# Designing a minibinder against a SAM domain

The starting design is a helical minibinder of 68 residues that rests its first and third helices against a SAM domain-containing protein from Protostomia.

Target sequence: MHVAPAAARCAEPSQWSIEEVVQHISDTDTGLGAYLDLFRRHEIDGKAFLLLNSEMMMKYMGLKLGPVLKLCNIIEKLRARLK

Starting design: SGEEEEELSADELKDLLKEMLDFIKEELPGDKDLKKKVKKAIKSDNAKVLKKALEELFREVMKKLAEQ

From the binder's first helix, Leu16, Glu19 and Met20 gather around target Leu65, Phe23 lies over target Gly66, Leu69 and Lys70, and Glu27 forms a salt bridge with that lysine. From its third helix, Phe58, Val61, Met62 and Leu65 cover a stretch of the target centered on Leu69. Both chains have a Leu65, so its owner is always stated.

All structures and outcomes here are computed, so every effect on binding is a prediction rather than a measurement. Each trial changes binder residues in the best design so far and is compared with that design.

## The first helix and its surroundings

Trial 1. What happens when Glu19, in the first helix, changes to Gln?

Prediction: The modelled interface improves. Like the glutamate, Gln19 lies against target Leu65 and hydrogen bonds to its backbone, so the contacts do not explain the gain. A neutral amide may be easier to bury beside a leucine. Gln19 is carried forward.

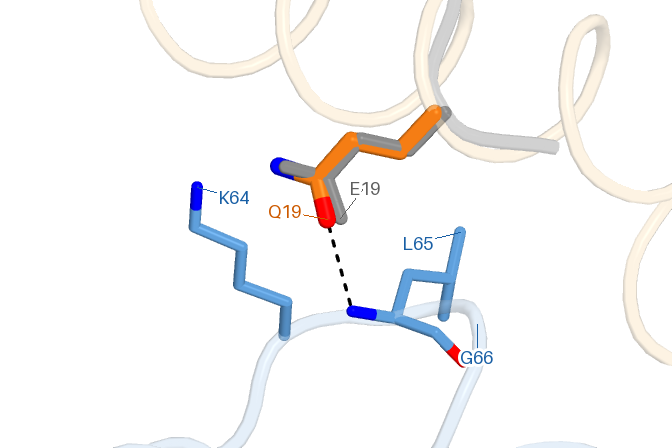
Glu19 to Gln near target Lys64, Leu65 and Gly66, with the old side chain in gray, the new one in orange and target residues in blue. These views use one predicted model apiece and draw its polar contacts as dashes; a bond that most other predictions lack is treated as absent in the text.

Trial 2. How does the design respond to Phe23 to His, together with Leu54 to Ile in the third helix?

Prediction: The modelled interface deteriorates sharply, and the binder can no longer be placed reliably. Phe23 covers target Gly66, Leu69 and Lys70, whereas Leu54 only grazes target Leu65. A smaller, more polar ring may cover that patch poorly, but either change could be responsible.

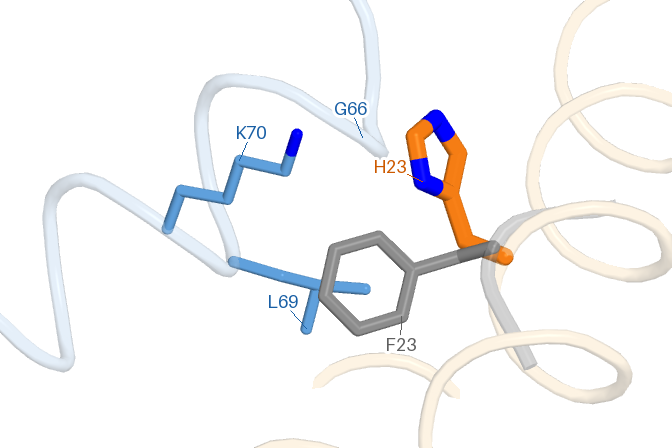
Phe23 to His, with target Gly66, Leu69 and Lys70.

Trial 3. What about Phe23 to Tyr, with Glu5 to Asp in the N-terminal loop?

Prediction: Again the modelled interface is much worse, with no dependable binding position. Tyrosine adds a hydroxyl that may lack room or a partner, while the shorter aspartate may not reproduce Glu5's salt bridge to target Lys59. The two effects cannot be separated.

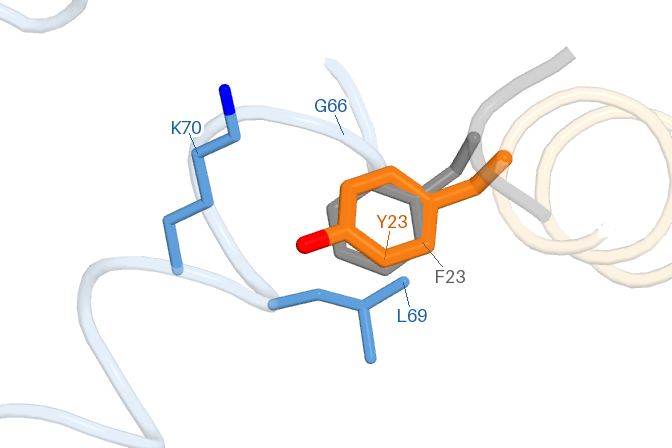
Phe23 to Tyr, with target Gly66, Leu69 and Lys70.

Trial 4. What follows from changing Gln19 to Arg?

Prediction: The modelled interface deteriorates greatly, leaving the binder's placement uncertain. Glutamine reaches the backbone of target Leu65, next to target Lys64. Arginine is longer and positively charged, so it may overshoot that hydrogen bond or be repelled by the lysine.

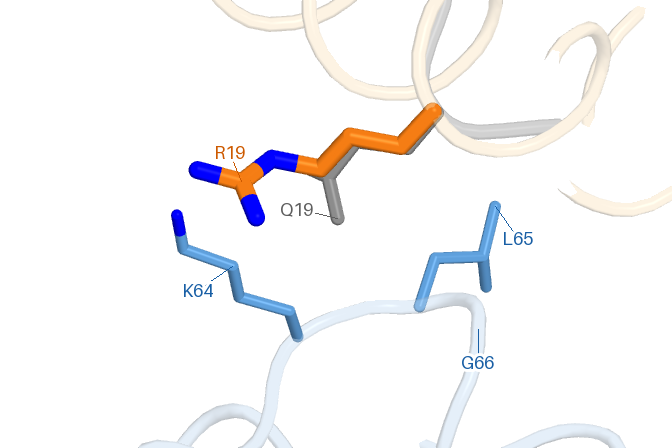
Gln19 to Arg, laid onto the earlier design's pose, with target Lys64, Leu65 and Gly66.

Trial 5. What does Phe23 to Leu do on its own?

Prediction: It makes the modelled interface far worse, and no convincing complex emerges. Leucine is still hydrophobic, so oiliness alone seems insufficient. Glycine has no side chain, and the flat phenyl ring probably fits the space over target Gly66 in a way that a branched chain cannot.

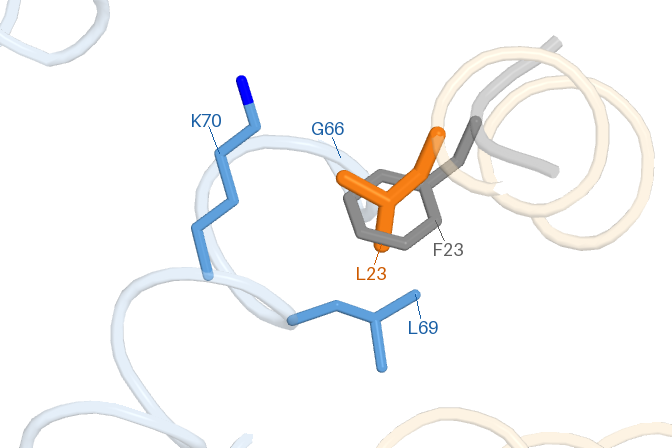
Phe23 to Leu, with target Gly66, Leu69 and Lys70.

## The middle of the binding face

Trial 6. In the third helix, what is the effect of Met62 to Ile?

Prediction: A large deterioration of the modelled interface follows. Methionine touches target Leu69, Cys72 and Asn73; isoleucine keeps the first two but loses Asn73. It is shorter and branches next to the backbone, which suggests that this site needs methionine's reach and flexibility.

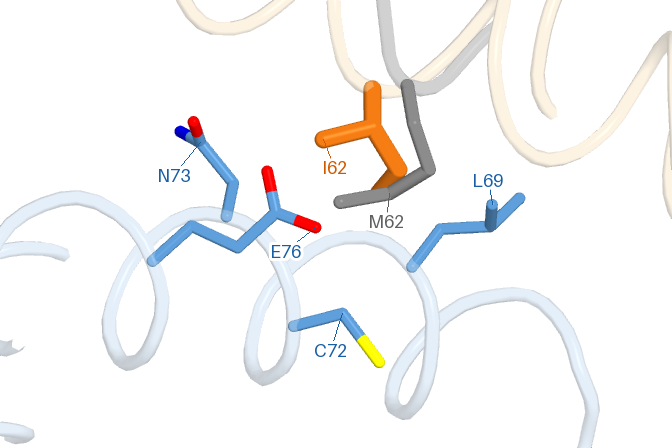
Met62 to Ile, with target Leu69, Cys72, Asn73 and Glu76.

Trial 7. How do Leu16 to Lys and Gln19 to Asn fare together?

Prediction: The modelled interface deteriorates severely, and the binder finds no reliable position. Leu16 lightly brushes target Met58 and Leu65, so lysine brings a charge to hydrophobic surroundings. Asparagine, one carbon shorter than glutamine, may miss the backbone hydrogen bond. Either could account for the loss.

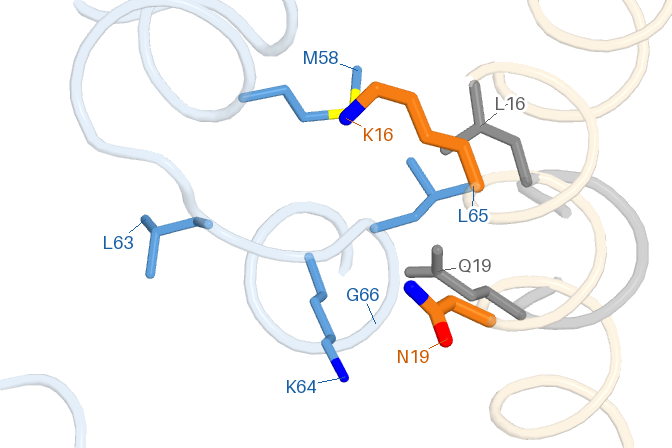
Gln19 to Asn and Leu16 to Lys, with target Met58, Leu63, Lys64, Leu65 and Gly66.

## The N-terminal loop

Trial 8. What comes of Glu3 to Pro and Glu5 to Tyr?

Prediction: The modelled interface improves. Tyr5 gives up the salt bridge to target Lys59 and rests against target Met58, while position 3 has no steady contact before or after. Binder Glu4 now comes near target Glu55, a pairing of like charges. Aromatic packing or a stiffer loop may outweigh these costs, though neither change is tested alone. Both are kept.

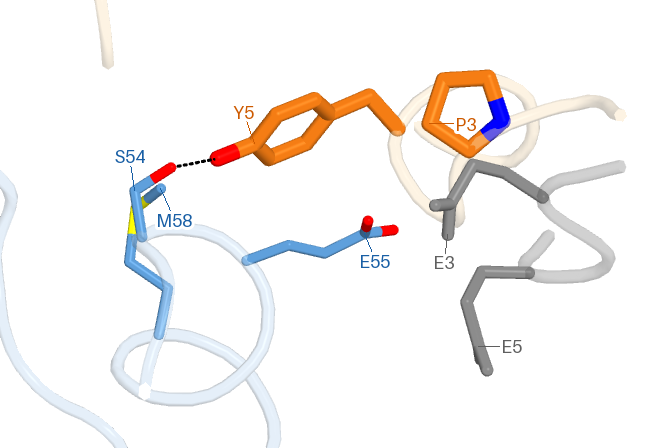
Glu5 to Tyr and Glu3 to Pro, with the old binder laid onto the new pose, beside target Ser54, Glu55 and Met58.

## Around target Leu69 and Lys70

Trial 9. What happens when binder Leu65, in the third helix, changes to Met?

Prediction: The modelled interface stays about the same. Both side chains meet target Leu69 and Asn73, so this position appears to accept another nonpolar residue of similar size. The best design so far keeps leucine.

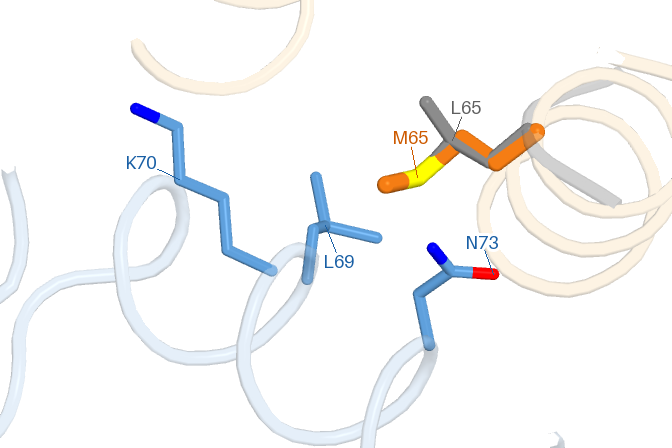
Binder Leu65 to Met, with target Leu69, Lys70 and Asn73.

Trial 10. On the same helix, what is the result of Phe58 to Val?

Prediction: The modelled interface deteriorates heavily. Phenylalanine spans target Ser54, Leu65, Val68 and Leu69, whereas valine only skims Leu69. Binder Val61 also loses contact with target Leu69. Binder Met20 gains that contact and binder Glu4 leaves target Glu55, but these shifts apparently cannot make up for the missing bulk.

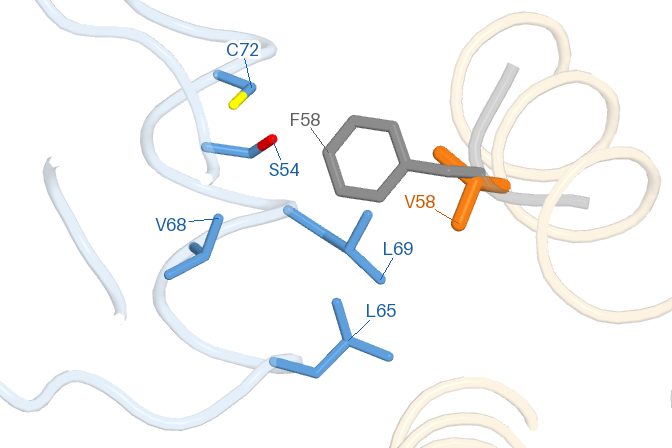
Phe58 to Val, with target Ser54, Leu65, Val68, Leu69 and Cys72.

Trial 11. What if Glu27, in the first helix, changes to Gln?

Prediction: The result is a far poorer modelled interface. Gln27 still lies against target Lys70, but the salt bridge is gone. Since the two side chains have nearly the same shape, the negative charge is probably what counts. The same exchange helps at position 19, where the partner is backbone rather than a charged group.

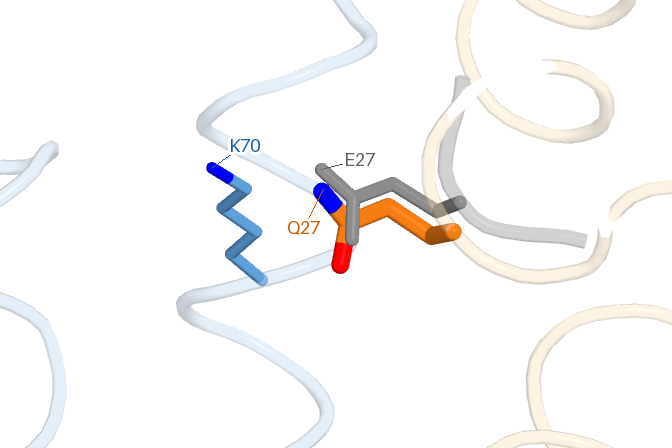
Glu27 to Gln, with target Lys70.

Trial 12. How does Phe58 to Trp affect the design?

Prediction: The modelled interface improves. Tryptophan meets the same target residues, Ser54, Leu65, Val68 and Leu69, and binder Leu16 now settles against target Leu65. Taken with the valine result, this suggests a broad site that rewards a large aromatic surface. Trp58 joins the best design so far.

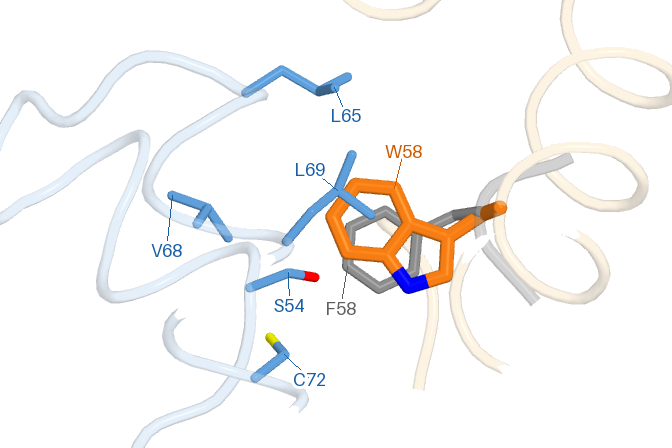
Phe58 to Trp, with target Ser54, Leu65, Val68, Leu69 and Cys72.

## The loops and the helical face

Trial 13. What do Ser1 to Leu and Phe23 to Val do together?

Prediction: They bring a steep deterioration in the modelled interface, with no trustworthy placement. Ser1 has no steady target contact, while Phe23 covers target Gly66, Leu69 and Lys70. Losing the ring is the likelier cause, given the result with leucine alone, but this pair does not isolate it.

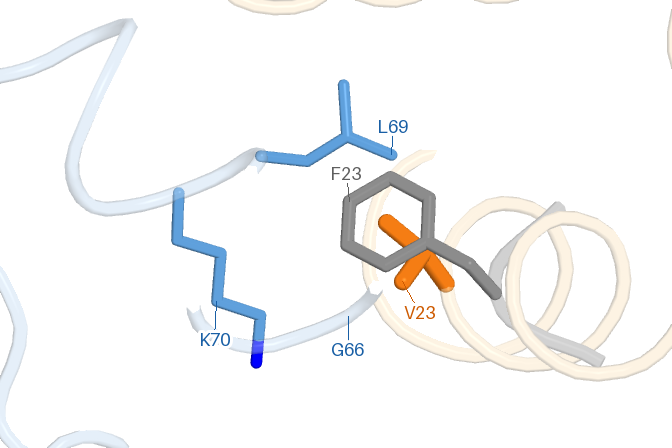
Phe23 to Val, with target Gly66, Leu69 and Lys70.

Trial 14. What about two loop changes, Gly2 to Pro and Leu28 to Phe?

Prediction: The modelled interface improves. Position 2 still only grazes target Ser54, and position 28 still has no steady target contact. The new contacts lie elsewhere: the backbone of binder Ser1 hydrogen bonds to target Ser54, and binder Pro3 nestles against target Glu55 and Met58. Consecutive prolines may steady the loop, although Phe28 could contribute indirectly. Both changes are carried forward.

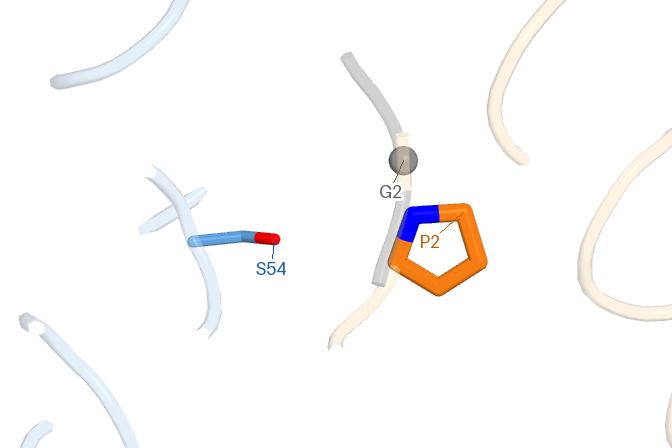
Gly2 to Pro, with target Ser54.

Trial 15. What follows from Tyr5 to Asn combined with binder Leu65 to Glu?

Prediction: The modelled interface becomes much worse. Tyr5 by now lies along target Glu55 and Lys59, and asparagine holds neither contact. Glu65 keeps target Asn73 but loses target Leu69, and binder Glu27 no longer packs against target Lys70. Both changes trade packing surface for polarity, so they may share the blame.

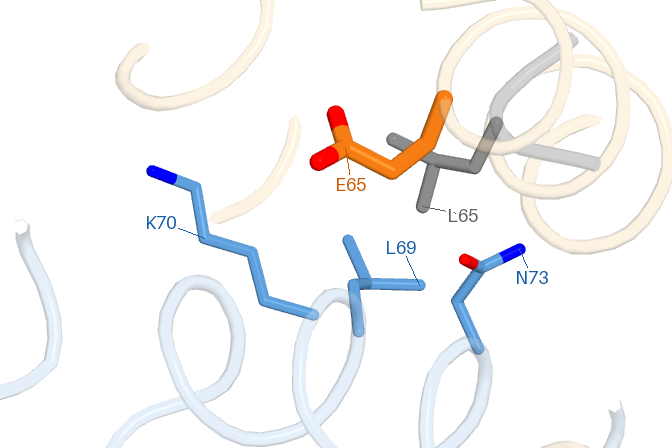
Binder Leu65 to Glu, with target Leu69, Lys70 and Asn73.

Trial 16. How does the design take Gln19 to Tyr with Val61 to Leu?

Prediction: The modelled interface deteriorates drastically, and the binding arrangement is left in doubt. Gln19 fits against target Lys64 and Leu65 while making its backbone hydrogen bond, and Val61 touches target Leu69. Both replacements are larger and could crowd the interface, though their separate effects are unknown.

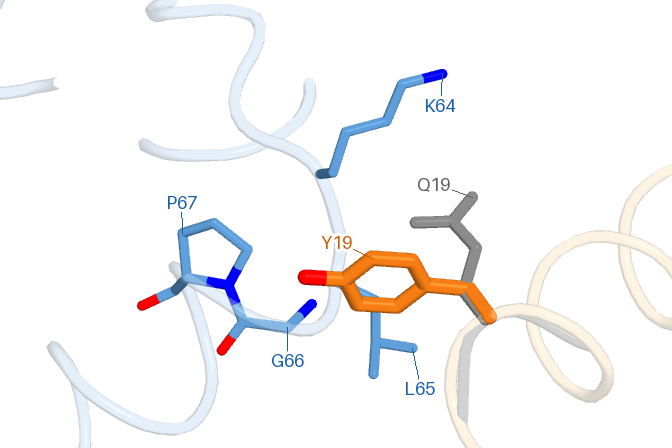
Gln19 to Tyr, laid onto the earlier design's pose, with target Lys64, Leu65, Gly66 and Pro67.

Trial 17. What is the effect of Leu16 to Ile together with binder Leu65 to Lys?

Prediction: A major deterioration in the modelled interface leaves the binder without a reliable position. Isoleucine alters the shape that meets target Leu65. Lysine replaces a nonpolar contact with target Leu69 and Asn73 and brings positive charge near target Lys70. That charge is a plausible cause, but it is not tested alone.

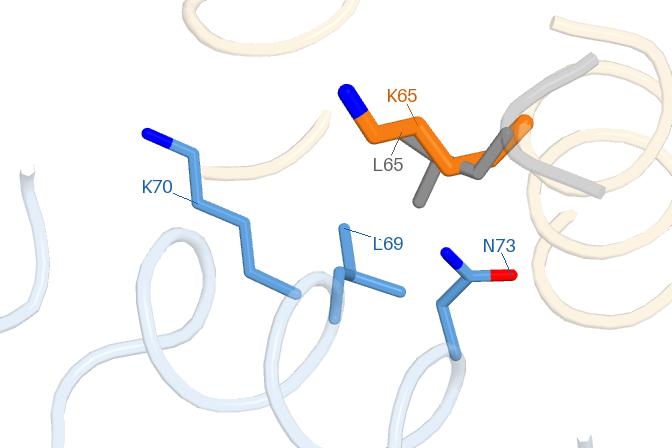
Binder Leu65 to Lys, with target Leu69, Lys70 and Asn73.

Trial 18. What happens with Glu4 to Met and Gln19 to Glu?

Prediction: The modelled interface is essentially unchanged. Met4 loses the glutamate's faint contact with target Glu55. Glu19 keeps its packing and backbone hydrogen bond with target Leu65 but no longer touches target Lys64. The changes may offset each other, or both may matter little here. Neither is kept.

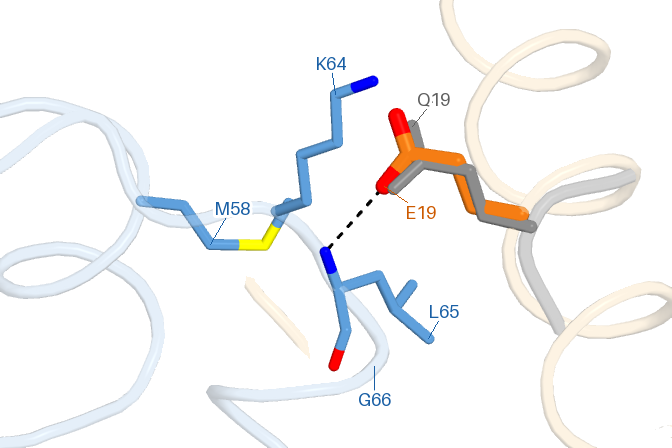
Gln19 to Glu, with target Met58, Lys64, Leu65 and Gly66.

## The whole interface

The best design overall comes from trial 14. It carries Gly2 to Pro, Glu3 to Pro, Glu5 to Tyr, Glu19 to Gln, Leu28 to Phe and Phe58 to Trp. Its modelled interface is far better than the starting one and is predicted with confidence.

Final design: SPPEYEELSADELKDLLKQMLDFIKEEFPGDKDLKKKVKKAIKSDNAKVLKKALEELWREVMKKLAEQ

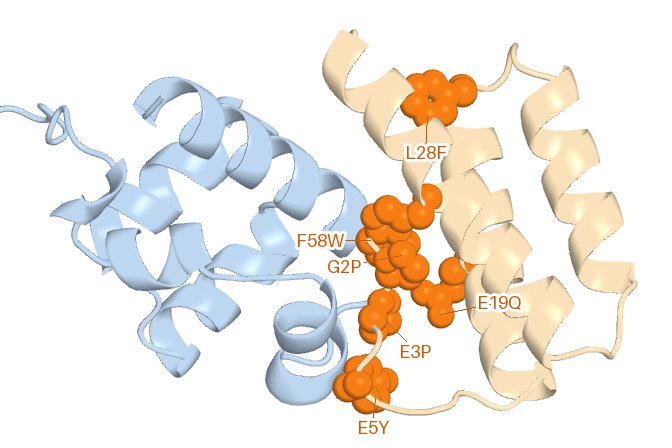
The final complex, with the target in pale blue, the binder in pale orange and side chains that differ from the start as orange spheres.

## What this target wants from a binder

The predictions favor close, hydrophobic coverage of target Leu65 and Leu69. Binder position 58 does best with a large aromatic, tryptophan ahead of phenylalanine, and position 23 favors phenylalanine over target Gly66. Methionine at 62 reaches target Asn73, and leucine or methionine suits binder position 65. Binder Leu16, Met20 and Val61 complete this surface, though none is varied alone.

Two polar contacts flank that core. The predictions favor glutamate at binder position 27, paired with target Lys70, and glutamine at 19, hydrogen bonded to the backbone of target Leu65, with glutamate also tolerated there. They also favor an N-terminal loop with Pro2, Pro3 and Tyr5 lying along target Ser54 to Lys59, though this evidence comes from paired changes.

The clearest things to avoid are a small side chain at binder position 58, loss of the phenyl ring at 23, isoleucine at 62, arginine at 19 and loss of the charge at 27. Charged residues at binder positions 16 and 65 also look unfavorable, but each appears only alongside another change.